Biochemist: The target is a DUF4440 domain-containing protein from Phocaeicola: MKKLKFILLLTVLLTTFSCQSGKQKVQSKEEKSINEFVAHLTEVDTVLITNLINQFMEYAKNGQLESAAAMLYKADSADVWNEPIQLDNNELHQVAKMMESFPVLSYKIDYIKFYTPVKNEVKCTIVMQKGESGTPIATSSWYFKLMNYLGGWRLCMMN

The starting design is a 65-residue minibinder: SAEFKRLIKEARRAMRIFNGLDPDDESDESDDDSVVNLPGGKSVEFVDMPESMALIRRIIRKLLA

Computed backbone of the complex, before any changes:
Amino acid sequence: MKKLKFILLLTVLLTTFSCQSGKQKVQSKEEKSINEFVAHLTEVDTVLITNLINQFMEYAKNGQLESAAAMLYKADSADVWNEPIQLDNNELHQVAKMMESFPVLSYKIDYIKFYTPVKNEVKCTIVMQKGESGTPIATSSWYFKLMNYLGGWRLCMMN
Amino acid sequence: SAEFKRLIKEARRAMRIFNGLDPDDESDESDDDSVVNLPGGKSVEFVDMPESMALIRRIIRKLLA
């Protein structure tokens, strides 16, 4: 089952961070949250995340850049475990203006890596333009942070 | 080509201006002369071709507008 492969991969990654010797209650609470997160990851989570990315990229492909930017959040700088913050109007317009300069012709999801509820990564490869033969002549690598808050996934800007 | 490398350098500079950074601070540049780094760990790679150079010029205009 693909679920077992994904869970085993995430467990290996998390064990490099986990300390079995135990530490302060703060580390214990975070460790418990990480373990519960890993234990409850399913194929549904991957589907939900893929849908978020596809929706974002389809907005971008269609030139609906404000709609694409409106899907993005950022981590709360005061505490990453708080609810992710939606972009304000200035941030949204700047992202949309940036995306206008870097059009999305096509895309693929290279990987989705799970670590913790507040630290997960997606990489996409984007074709921005093809030449006369159909060969890509401008490509981009885009990284996204994925955050899970109260069971809901949020697509977040990489800092 | 020399023109392509000049355009990549100009695009990098335009990107810094767009983000409110020092346009002459080249510490964020890639080792690859065909790559422009973007905020948030993003990057763009261009093929050295006339169509690609036209795209780079358009990007520069949009970033500086």
């Amino acid at each position: 089952m693909k679920k077992l492969k994904f869970i085993l991969l995430l467990t290996v990654l998390l064990t490099t961070f986990s300390c079995q010797s135990g530490k302060q209650k703060v580390q214990s609470k975070e460790e418990k949250s990480i373990n519960e997160f890993v234990a409850h990851l399913t194929e549904v989570d991957t589907v939900l995340i893929t849908n978020l990315i596809n929706q974002f990229m389809e907005y971008a492909k269609n030139g609906q850049l404000e709609s694409a930017a409106a899907m993005l959040y950022k981590a709360d700088s005061a505490d990453v475990w708080n609810e992710p913050i939606q972009l304000d109007n200035n941030e949204l317009h700047q992202v949309a203006k940036m995306m206008e300069s870097f059009p999305v012709l096509s895309y693929k999801i290279d990987y989705i890596k799970f670590y913790t509820p507040v630290k997960n990564e997606v990489k996409c490869t984007i074709v921005m333009q093809k030449g006369e033969s159909g060969t890509p002549i401008a490509t981009s690598s885009w990284y996204f942070k994925l955050m899970n808050y109260l069971g809901g996934w949020r697509l977040c800007m990489m800092n | 080509s020399a023109e392509f490398k000049r355009l990549i350098k100009e695009a990098r500079r335009a990107m810094r201006i767009f983000n409110g950074l020092d346009p002459d601070d080249e510490s964020d540049e890639s080792d690859d002369d065909s790559v422009v780094n973007l905020p948030g760990g993003k990057s763009v790679e261009f093929v050295d071709m006339p169509e690609s150079m036209a795209l780079i010029r358009r990007i520069i205009r949009k970033l500086l507008a």

Where do they meet?

Structural biologist: All structures and outcomes here come from computation, not measurement. The binder's second strand and following loop pair backbone to backbone with target I137, T139 and S141. Binder side chains cover target M98, F102, M128 and W142, a hydrophobic patch, while the binder's helices reach target Q94, S101 and Q129.

Biochemist: What happens with the binder replacements G40A+K42L+E51A?

Structural biologist: They underperform in silico, so the start remains the running best. Loop residue G40 grazed the target, K42 lay against target W142, and E51 sat near the like-charged target E132. Removing that repulsion sounds helpful, but the variant has no reliable pose to interpret.

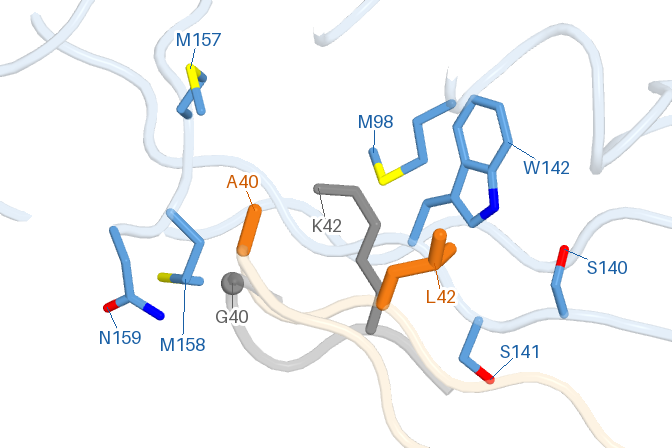
K42L+G40A, with old side chains gray and new ones orange, near target W142, M158 and N159 in blue. In every panel, a dashed line is a polar contact in that particular model; the discussion ignores those that don't recur across predictions.

Biochemist: And F18W+M49Y?

Structural biologist: That pair is predicted to be deleterious. First-helix F18 rested on target Q94, K97 and M98, while loop residue M49 brushed target I137. Larger rings may fit poorly, but the variant's placement is uncertain.

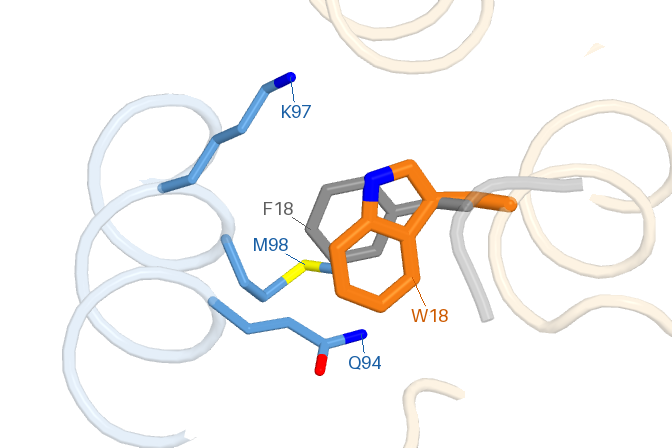
F18W beside target Q94, K97 and M98.

Biochemist: What about L55T+K62Q+L63W, in the second helix?

Structural biologist: It far outperforms the start in silico and becomes the running best. T55 trades packing for a hydrogen bond with target Q129. Q62 bonds to target S101, where lysine bonded to E100's backbone. W63 keeps leucine's partners, adding target M98 and a hydrogen bond to S101. Elsewhere, binder G41 gains backbone pairing with target Y143, and binder M15 loses its contacts. No single replacement can take the credit.

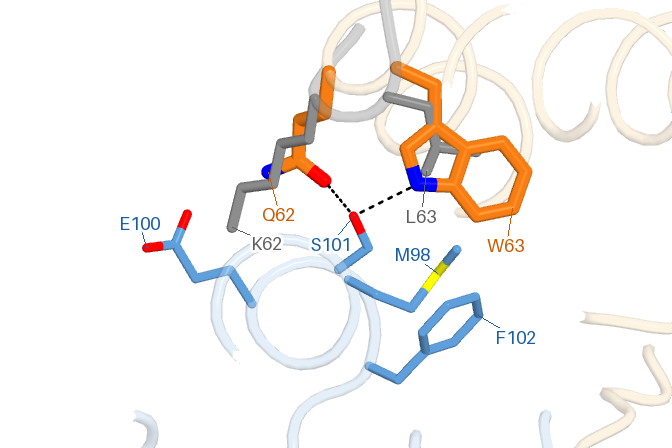
L63W+K62Q with target M98, E100, S101 and F102.

Biochemist: How does K42M+S43I fare in the second strand?

Structural biologist: It is predicted to be beneficial and is carried forward. M42 retains target W142 and adds F102, plausibly because a flexible, uncharged chain suits those aromatics. I43 preserves pairing with target S141, loses a bond to S140 and leans on Y143. Its branched side chain also generally favors strands.

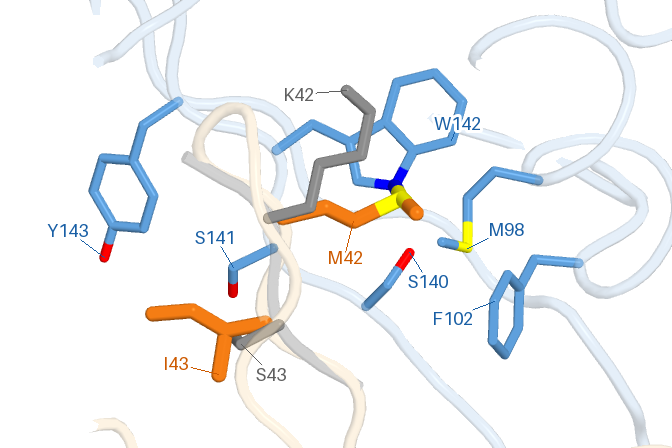
S43I+K42M with target F102, S141, W142 and Y143.

Biochemist: Suppose T55L+Q62K restores two starting residues?

Structural biologist: This trial greatly underperforms the running best in silico. Position 55 loses its hydrogen bond to target Q129, K62 only skims target E100, and binder M42 leaves target F102. The helix may sit less snugly in this background.

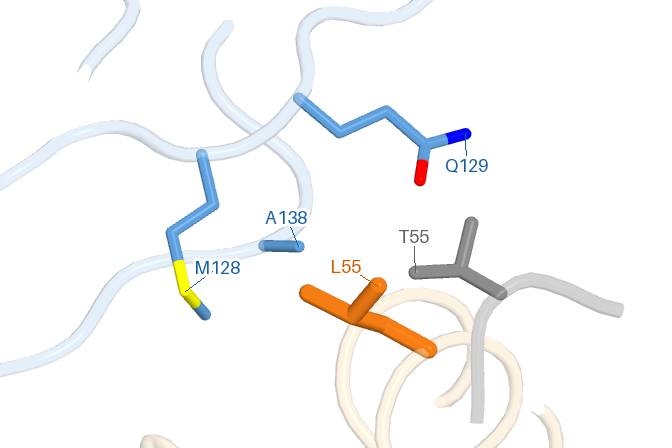
T55L near target M128, Q129 and A138.

Biochemist: What does N19T+V44F+E51L do?

Structural biologist: It is predicted to be strongly deleterious. N19 hydrogen-bonded to target Q94, V44 nestled among target F102, M128 and S140, and E51 touched target I137. Phenylalanine might overfill valine's space, but no dependable pose confirms that.

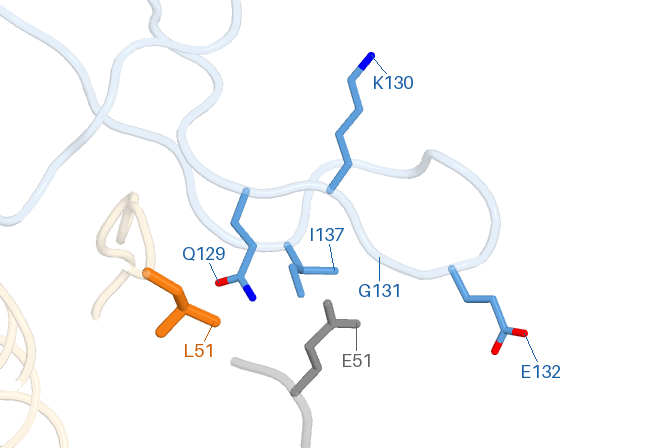
E51L, overlaid on the earlier pose, near target Q129, E132 and I137.

Biochemist: And F18H+G41F?

Structural biologist: It underperforms in silico by a wide margin. H18 keeps target K97 but loses Q94 and M98. F41 reaches hydrophobic target residues including F56, L72 and F144, yet gives up glycine's pairing with target Y143. The added packing apparently cannot offset the losses.

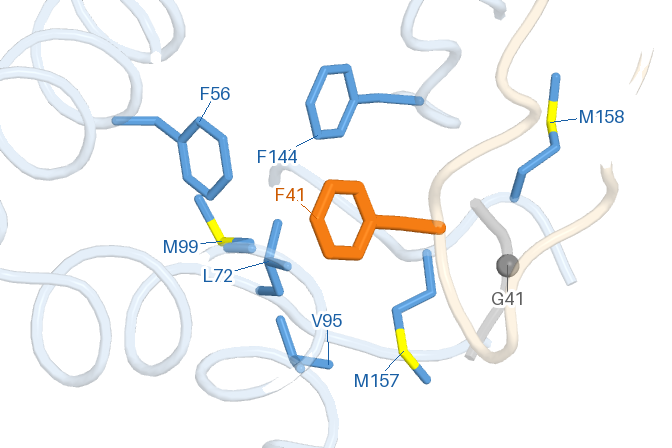
G41F, with the old binder overlaid on the new pose, among target F56, L72, V95 and F144.

Biochemist: What comes of S52Y+W63A?

Structural biologist: A strongly deleterious effect is predicted. S52 lay against target I137, and W63 against target S101 and F102. Tyrosine could crowd one site while alanine uncovers the other, though the variant cannot be placed with confidence.

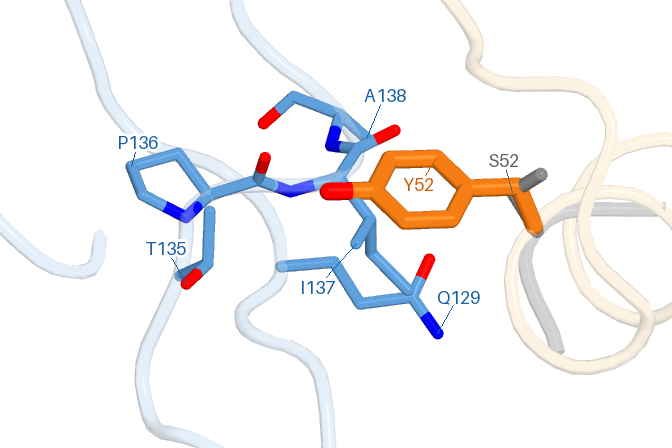
S52Y, overlaid on the earlier pose, near target Q129, P136 and I137.

Biochemist: How about G41D+W63Y?

Structural biologist: It underperforms severely in silico. G41 paired with target Y143, and W63 hydrogen-bonded to target S101. Aspartate may be unwelcome so near a hydrophobic patch, but without a trustworthy pose that remains conjecture.

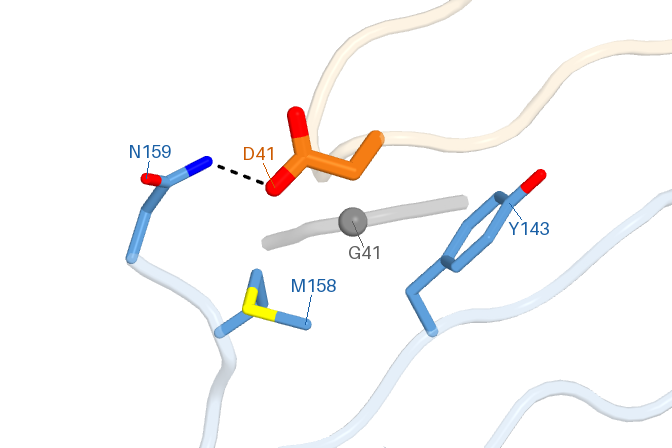
G41D near target Y143, M158 and N159.

Biochemist: What follows from M42A+I59L?

Structural biologist: These replacements are predicted to be deleterious. A42 still meets target W142, and second-helix L59 still meets target S101, but both lose target F102. Binder G41 also loses its backbone pairing. Reduced coverage of the aromatic ring is a plausible cause.

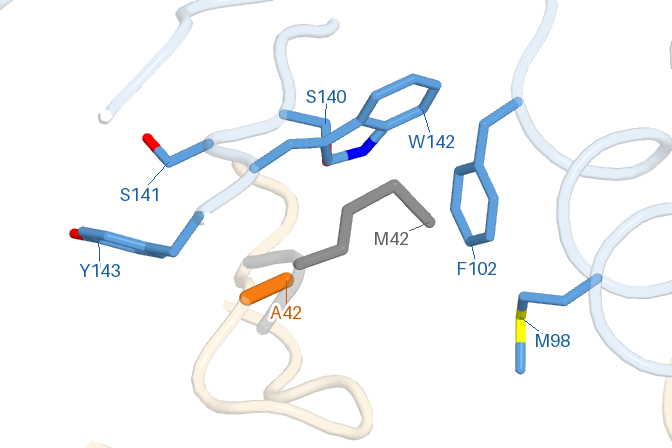
M42A with target M98, F102 and W142.

Biochemist: And G40Q+W63V?

Structural biologist: This one underperforms in silico. Q40 settles against target M157, which glycine only grazed. However, V63 loses tryptophan's hydrogen bond and its contact with target F102, scarcely reaching S101. Valine may be too short here, and it is a poorer helix former.

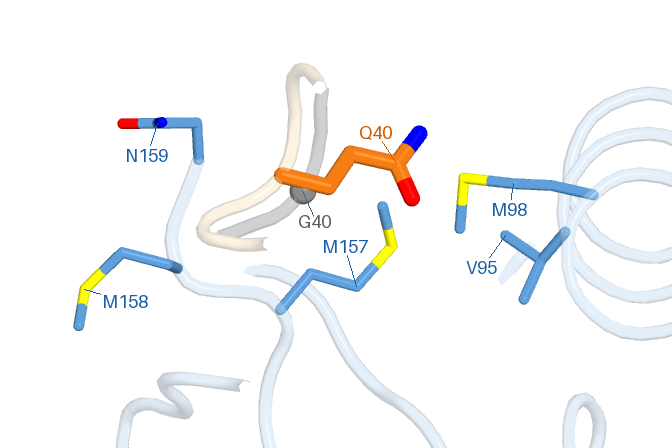
G40Q near target M157, M158 and N159.

Biochemist: What happens with E45A+M49F+E51A?

Structural biologist: The combination is predicted to be highly deleterious. A45 maintains backbone pairing with target T139, and F49 rests on target I137 as methionine did. A51 largely withdraws from that isoleucine. Such modest contact changes don't explain so large a drop.

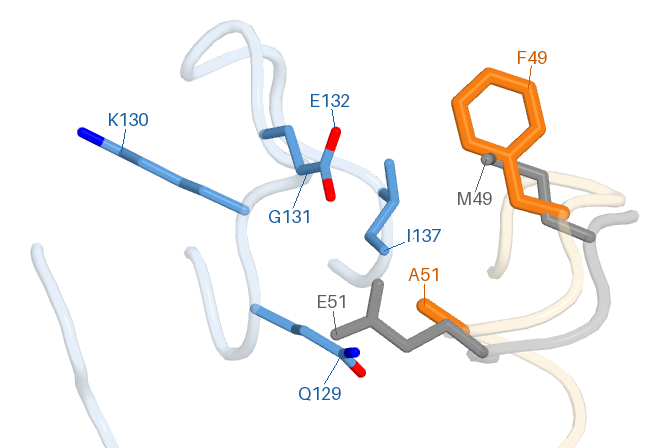
E51A+M49F near target Q129, E132 and I137.

Biochemist: How does L38F+G41W compare?

Structural biologist: In silico, it greatly underperforms the running best. First-strand F38 keeps target M98 and F102. W41 preserves pairing with target Y143 and adds V95, M98, M99 and F144, while binder N19 loses its bond to target Q94. Since the pairing survives, bulk itself may be the problem.

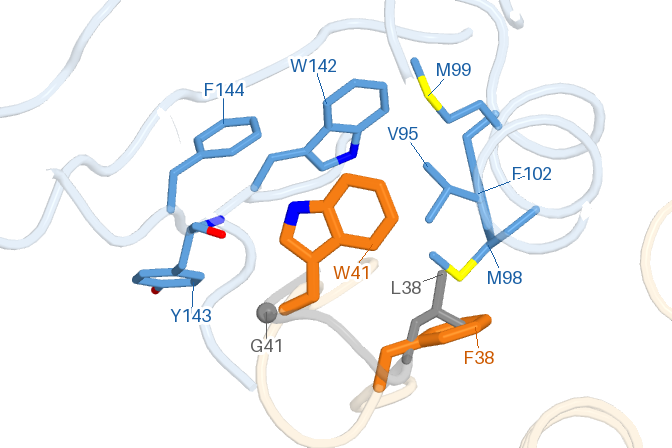
G41W+L38F among target V95, M98, F102 and F144.

Biochemist: What about M15V+Q62K+W63L?

Structural biologist: It outperforms the running best in silico and takes its place. First-helix V15 brushes target F102, where methionine had no stable contact. Position 62 stays peripheral, and L63 touches target S101 without tryptophan's hydrogen bond or contact with target F102. The contacts mostly diminish, leaving the gain unexplained.

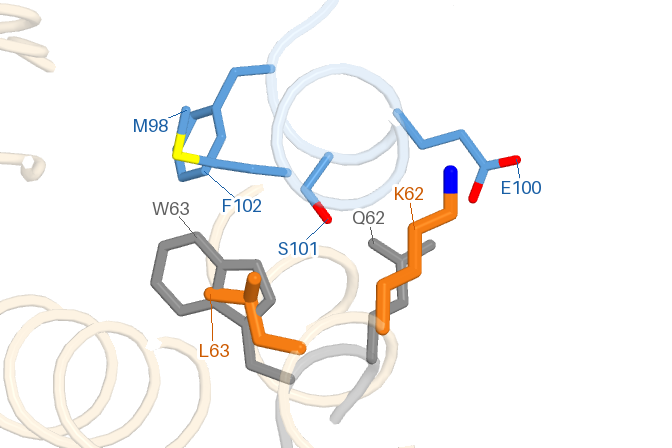
W63L+Q62K beside target E100, S101 and F102.

Biochemist: And N19Q+I43Y?

Structural biologist: That trial is predicted to be strongly deleterious. Y43 keeps the strand pairing, adds hydrogen bonds to target S140 and S141, and lies against target Y143. But Q19 loses asparagine's light touch on target Q94, binder F18 loses its bond there, and binder L38 leaves target M98. Local gains may come at the cost of fit elsewhere.

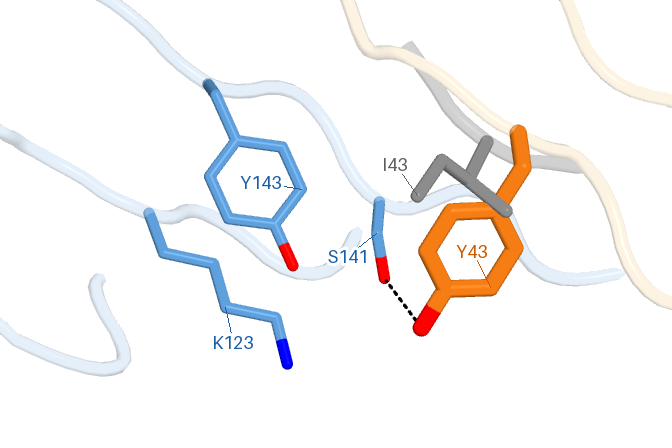
I43Y with target K123, S141 and Y143.

Biochemist: What does E45S+T55L give?

Structural biologist: It is predicted to be beneficial, and both replacements stay. S45 pairs with target T139 through its backbone, as glutamate did. L55 gives up the hydrogen bond to target Q129 but packs against both Q129 and M128, while binder M42 gains target M98. T55L also appeared in a losing trial, with binder W63 present, so its effect may depend on context, or S45 may supply the gain.

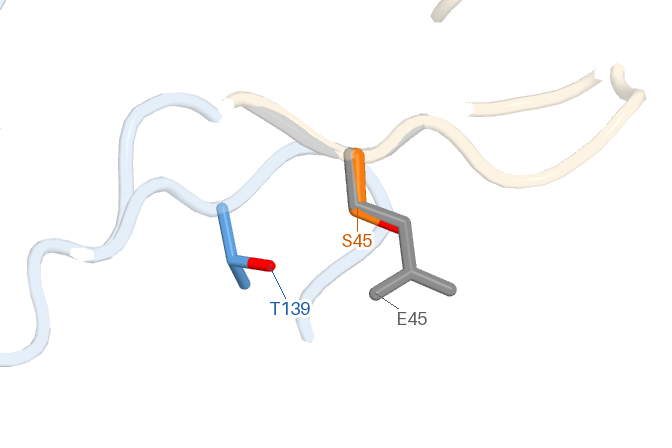
E45S opposite target T139.

Biochemist: Which design ranks best overall?

Structural biologist: This one, which far outperforms the start in silico: SAEFKRLIKEARRAVRIFNGLDPDDESDESDDDSVVNLPGGMIVSFVDMPESMALIRRIIRKLLA

Its confidently predicted complex carries M15V+K42M+S43I+E45S. Binder positions 55, 62 and 63 have returned to their starting residues.

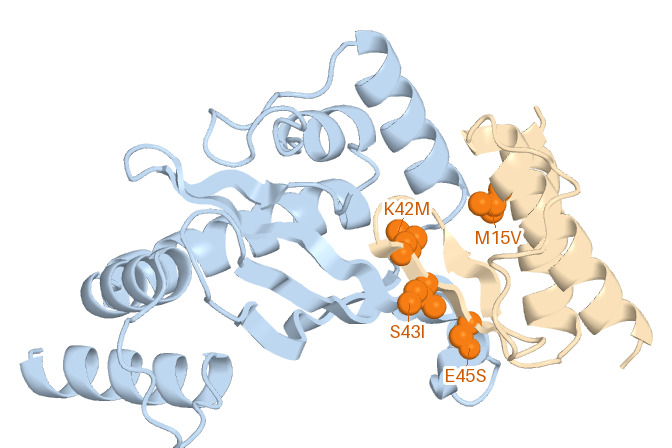
The final complex, with target pale blue, binder pale orange and side chains differing from the start as orange spheres.

Biochemist: So what does this target want from a binder?

Structural biologist: The predictions favor backbone pairing from binder G41, I43, S45 and V47 to target Y143, S141, T139 and I137, respectively. Alongside it, they favor medium-sized hydrophobic side chains: binder L38, M42, V44, I59 and L63 around target F102, and binder L55 against target M128. Binder F18 supplies an aromatic ring against target K97 and M98.

They also favor keeping binder G40 and G41, along with E51 despite its like-charged neighbor. They lean against extra bulk at binder positions 18, 44 and 52, tyrosine at 43, and short side chains at 42 or 63. Those warnings come from combined replacements, so each is tentative. More contacts alone do not guarantee better predicted binding.